Q: The target is a bacterial Rrf2 family transcriptional regulator.

Target sequence: MRLLASTDLALRVLMYLAAQPPGPPVNVETLAAALGGQSRNHLHKIVQDLGALGMVRTMRGAGGGVLLAAPLDQVRVGELVRQLEGDQPIVECFRADGCCCTLIGNCRLSGFIHTAREEFYRSLDRHSVADCLPARRSALP

Starting binder: SSLEEMIRYLRATIRFLRLIIRNLRRMARQDPKNAKRYYRLIRKHERMLRKYQRQLRRARRALAAQ

A: All structures and binding outcomes here come from computer prediction rather than laboratory measurement.

Q: What does S2R/Y9A do to the binder?

A: The calculation strongly favors it, and it becomes the reference. In the first helix, S2 had no lasting contact, whereas R2 reaches target G111. Y9 lay against target R82 and P89; A9 keeps only P89. Binder L10 now meets target P89 and I90, although binder R15 loses its salt bridge to target E79. Removing the ring may let the helix settle closer, but neither edit is tested alone.

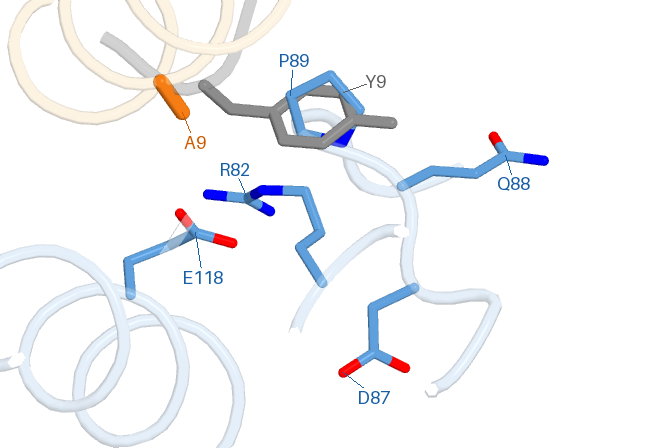
Y9A near target R82 and P89, with the old side chain gray, the new one orange and target residues blue. Here and below, any dashes link polar atoms that lie close in one sampled model; the description keeps to bonds found in a majority of the models.

Q: What about A9M/M27R/K51M?

A: It is strongly disfavored. A9 touched target P89, M27 covered target G54, R57 and A69, and K51 grazed target Q88. No reliable placement emerges for the variant, so causes are guesses: methionine may crowd position 9, and arginine may repel target R57.

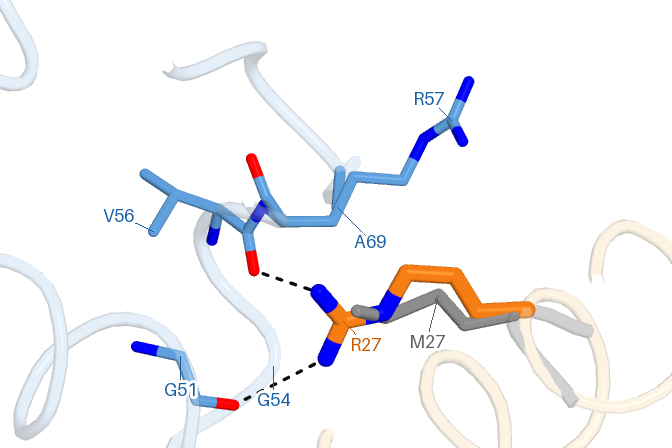
M27R beside target G54, R57 and A69.

Q: And R8D/L10I/F16Y?

A: The calculation disfavors this heavily, leaving the binding mode uncertain. Aspartate should relieve the like-charge pairing of binder R8 with target R122. However, L10I reshapes the contact with target P89 and I90, and F16Y adds a hydroxyl to a ring nestled among target M55, E79, L80 and Q83, possibly without room for it.

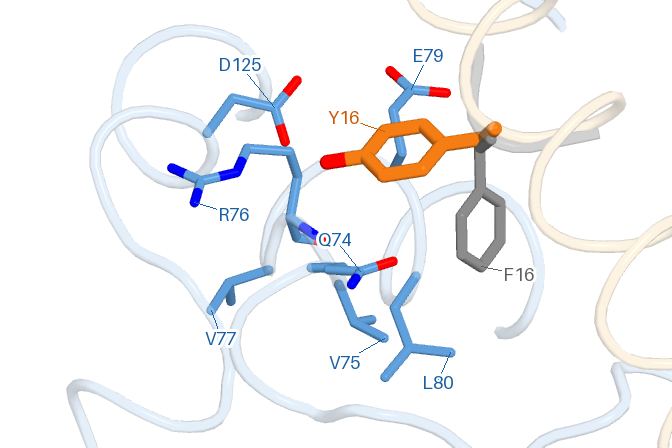
F16Y near target V75, E79 and L80, overlaid on the earlier pose.

Q: How does T13I/L24F/M27H fare?

A: It is sharply disfavored, with no dependable pose. Isoleucine cannot make T13's hydrogen bond to target E79. L24 and M27 both rested on target G54, where rings might fit differently, but the cause is unresolved.

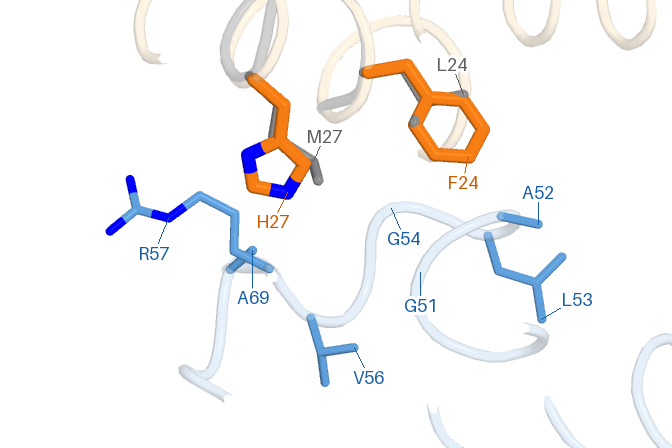
M27H and L24F around target G54 and R57, overlaid on the earlier pose.

Q: What happens with R15K/L24Y?

A: This too is strongly disfavored, and the binder's position becomes uncertain. R15 only brushed target R76, so suspicion falls more on the large, polar tyrosine replacing leucine against target G54.

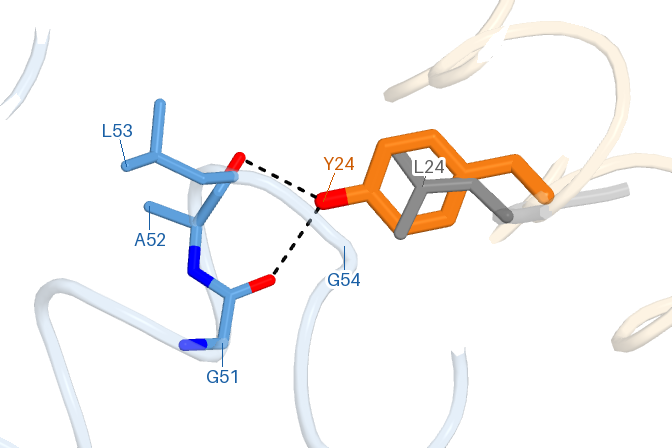
L24Y beside target A52, L53 and G54.

Q: What does R2N/T13Y do?

A: The calculation disfavors it. N2 only skims target G111, which R2 packed against. Y13 trades threonine's hydrogen bond with target E79 for one with Q83, while binder A12 and Q55 lose their contacts with target E79 and I90. The larger residue may shift the binder.

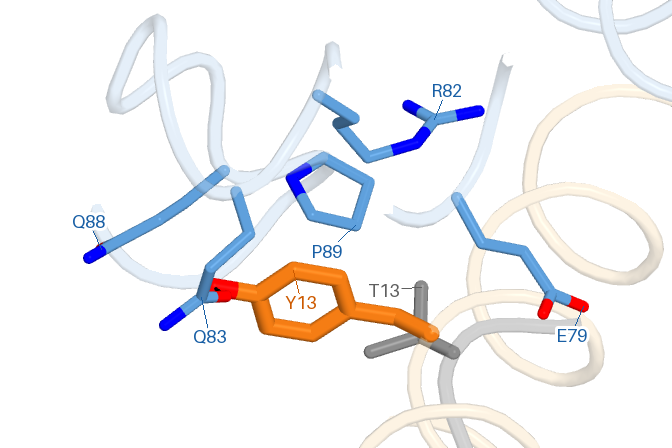
T13Y among target E79, Q83, Q88 and P89.

Q: And R2D/E5W?

A: It is disfavored. D2 loses target G111, and W5 lies on target T115 and E118 without E5's hydrogen bond to T115. Binder A9, L10 and T13 also lose contacts. Binder R15 regains its salt bridge to target E79, as in the previous variant, which evidently does not compensate.

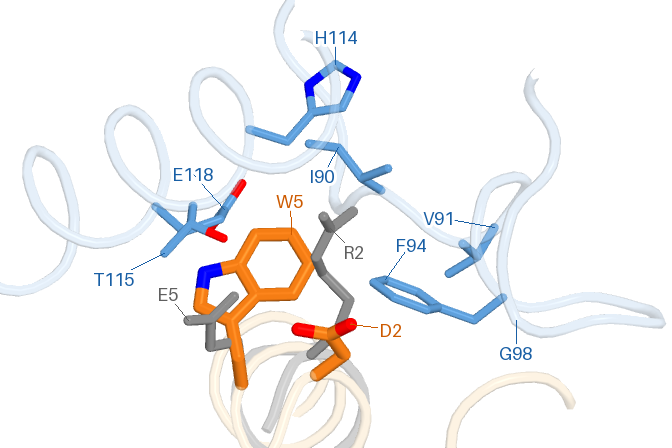
E5W and R2D with target H114, T115 and E118.

Q: What about I20G/L24V/A62G?

A: The calculation strongly disfavors it and finds no trustworthy arrangement. I20 and L24 covered target L53 and G54, while A62 had no stable partner. The smaller residues probably strip away nonpolar packing, and glycines may loosen both helices.

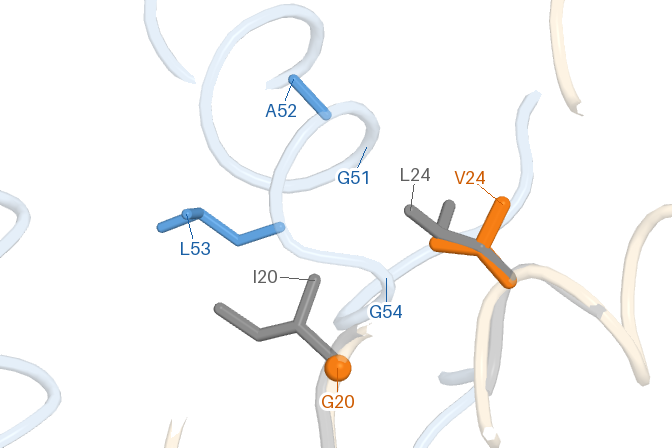
I20G and L24V near target L53 and G54, overlaid on the earlier pose.

Q: How does R8K/A62S compare?

A: The calculation has no real preference, so the reference remains S2R/Y9A. Lysine keeps the positive charge but only grazes target R122, which arginine lay against. Position 62 stays clear of the target. Neither original side chain seems essential.

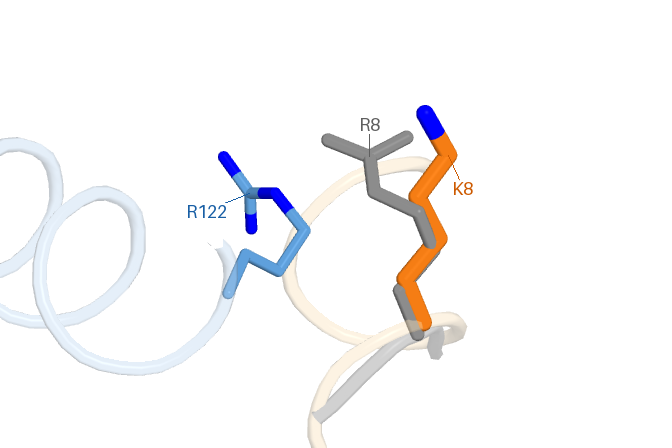
R8K near target R122.

Q: What comes of R2I/L19F/M27F?

A: It is favored by the calculation and becomes the new reference. I2 keeps target G111 and adds I104. F19 extends leucine's contact with target V75 to P71 and Q74, and F27 covers target G54, R57 and A69, as methionine did. Binder M6, A9 and R58 also pick up target H114, E118 and F94, respectively. Broader nonpolar coverage plausibly helps, though the edits share the credit.

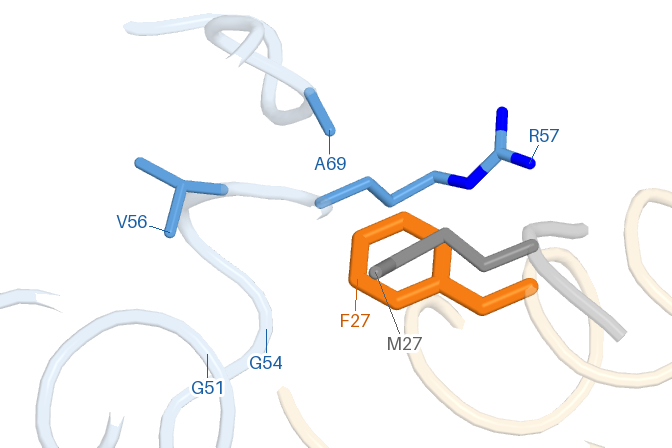
M27F beside target G54, R57 and A69.

Q: What about E5Q/I20V/H45N?

A: This combination is disfavored. Each replacement keeps its partner: Q5 hydrogen-bonds to target T115, V20 touches target L53, and N45 bonds to the backbone of target A52. Binder A9 and F16 slip from target E118 and V75, but the contacts offer no clear explanation.

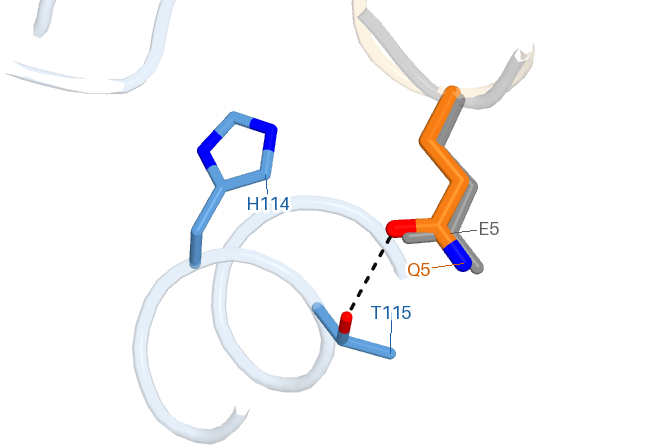
E5Q near target H114 and T115.

Q: And E5H/F27Y?

A: The calculation rates it about level, and the reference stays. H5 touches target T115 without E5's hydrogen bond. Y27 keeps the ring's packing and adds hydrogen bonds to the target backbone at G54, A69 and A70, but binder N23 and R26 lose theirs to that same patch. The gains and losses may cancel.

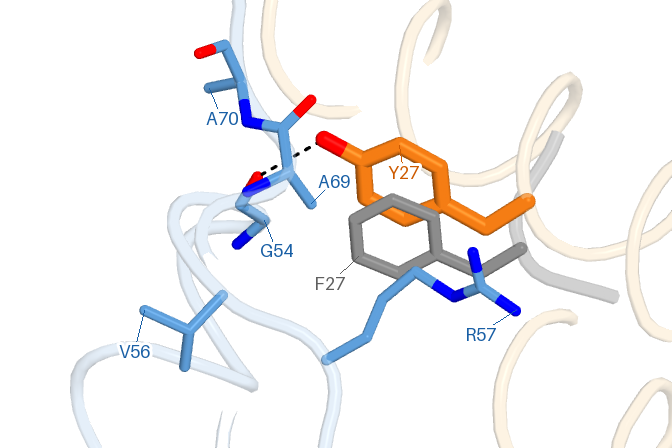
F27Y with target G54, R57, A69 and A70.

Q: What does F19M/H45I/Y52W do?

A: It is heavily disfavored, and no convincing pose results. It removes the ring on target P71, Q74 and V75, the side chain bonding to target A52, and the tyrosine on target P89. Any of these could matter.

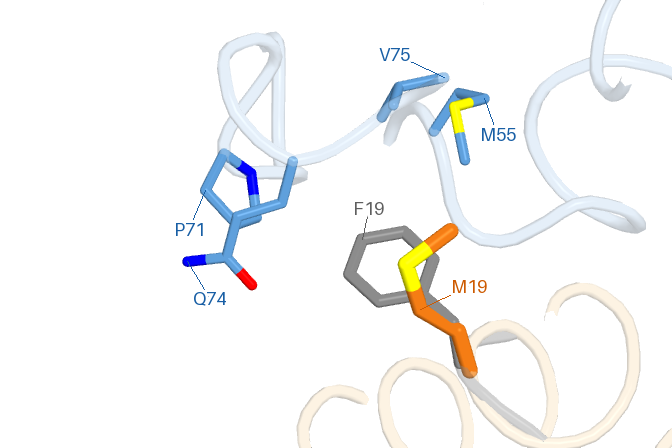
F19M near target P71, Q74 and V75, overlaid on the earlier pose.

Q: How about L3E/I20L/A62P?

A: The calculation disfavors it by a wide margin. The edited contacts hardly change: position 3 still grazes target F94, position 20 meets target L53, and position 62 stays free. Yet binder M6 loses target V91 and H114, and binder F16 loses target V75. A charge near F94, an altered fit at L53 or proline disrupting the second helix could be responsible.

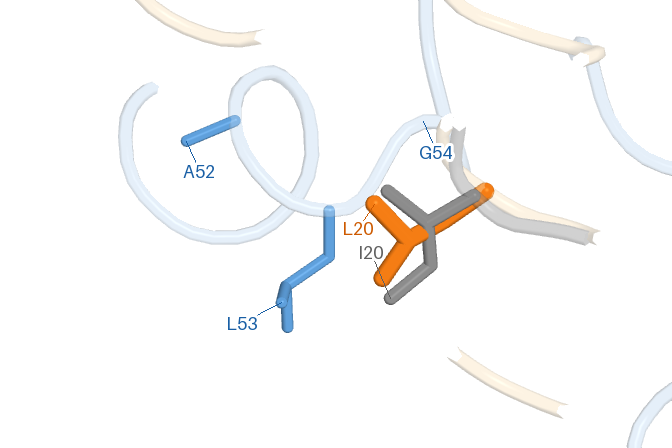
I20L beside target L53.

Q: And L3E/L10N/L24V?

A: It is strongly disfavored. E3 loses the faint contact with target F94. Polar N10 gives up target I90 and scarcely reaches P89, while shorter V24 only brushes target G54. Binder M6 also leaves target I90 and H114, suggesting that nonpolar packing loosens along the helix.

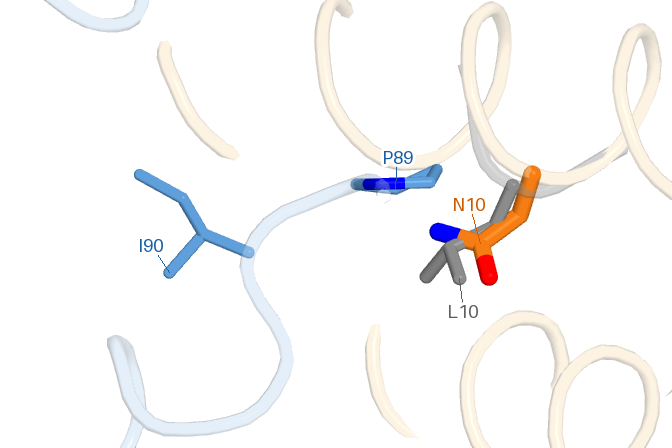
L10N near target P89 and I90.

Q: What happens with A9S/L24F?

A: The calculation disfavors it. S9 keeps target P89 and turns alanine's contact with target E118 into a hydrogen bond. F24 spreads from target G54 onto A52 and L53, but binder N23 loses its bond to G54 and binder F16 loses target V75. The ring may displace its neighbors despite touching more.

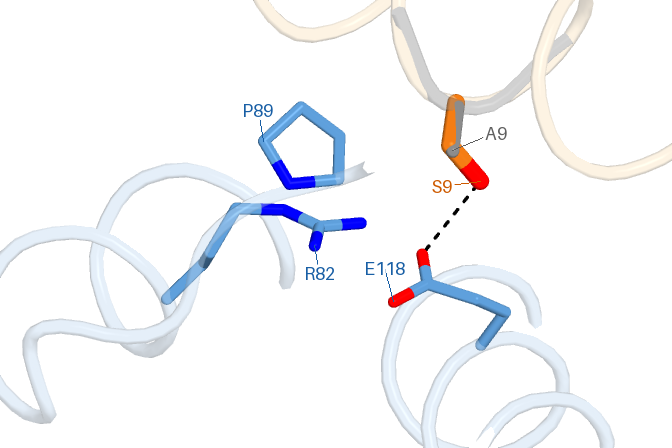
A9S with target P89 and E118.

Q: How does T13S/F27L fare?

A: It is neither favored nor disfavored, so the reference stands. S13 keeps the hydrogen bond to target E79 while losing threonine's contact with P89. L27 retains only target A69, and binder N23 gains a bond to that residue's backbone. A ring at position 27 therefore seems dispensable.

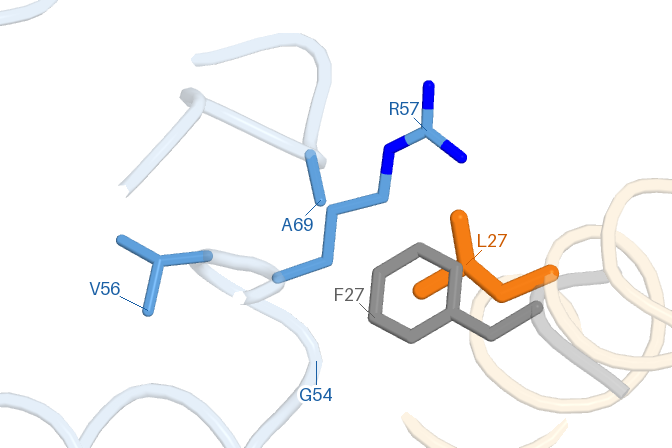
F27L near target G54, R57 and A69.

Q: Which design is best overall?

A: The one carrying S2I/Y9A/L19F/M27F relative to the start. The calculation strongly favors it over the starting binder and predicts its interface with confidence.

Final binder: SILEEMIRALRATIRFLRFIIRNLRRFARQDPKNAKRYYRLIRKHERMLRKYQRQLRRARRALAAQ

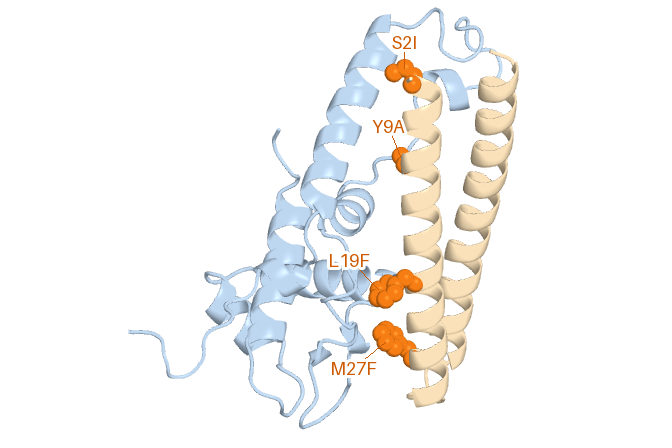
The final complex, with the target pale blue, the binder pale orange and side chains changed from the start as orange spheres.

Q: What does this target want from a binder?

A: The predictions favor a largely nonpolar face along the binder's first helix, though grouped edits make individual preferences tentative. Binder I2, M6, a small A9 and L10 cover the target surface around P89, I90, F94 and G111. Binder F16 and F19 cover target M55, L80 and V75, and binder I20 and L24 fit target L53 and G54. Position 27 accepts phenylalanine, tyrosine or leucine.

Polar support comes from a small hydroxyl side chain at position 13 bonding to target E79, and from binder N23, R26 and H45 bonding to the target backbone. The second helix adds Y52, Q55 and R58 against target P89, I90 and F94.

The predictions argue against bulk at positions 9 and 13, polar replacement of L10, glutamate at position 3, and helix-breaking residues. Every variant altering I20 or L24 is disfavored, and extra hydrogen bonds or salt bridges bring no predicted gain when surrounding contacts are lost.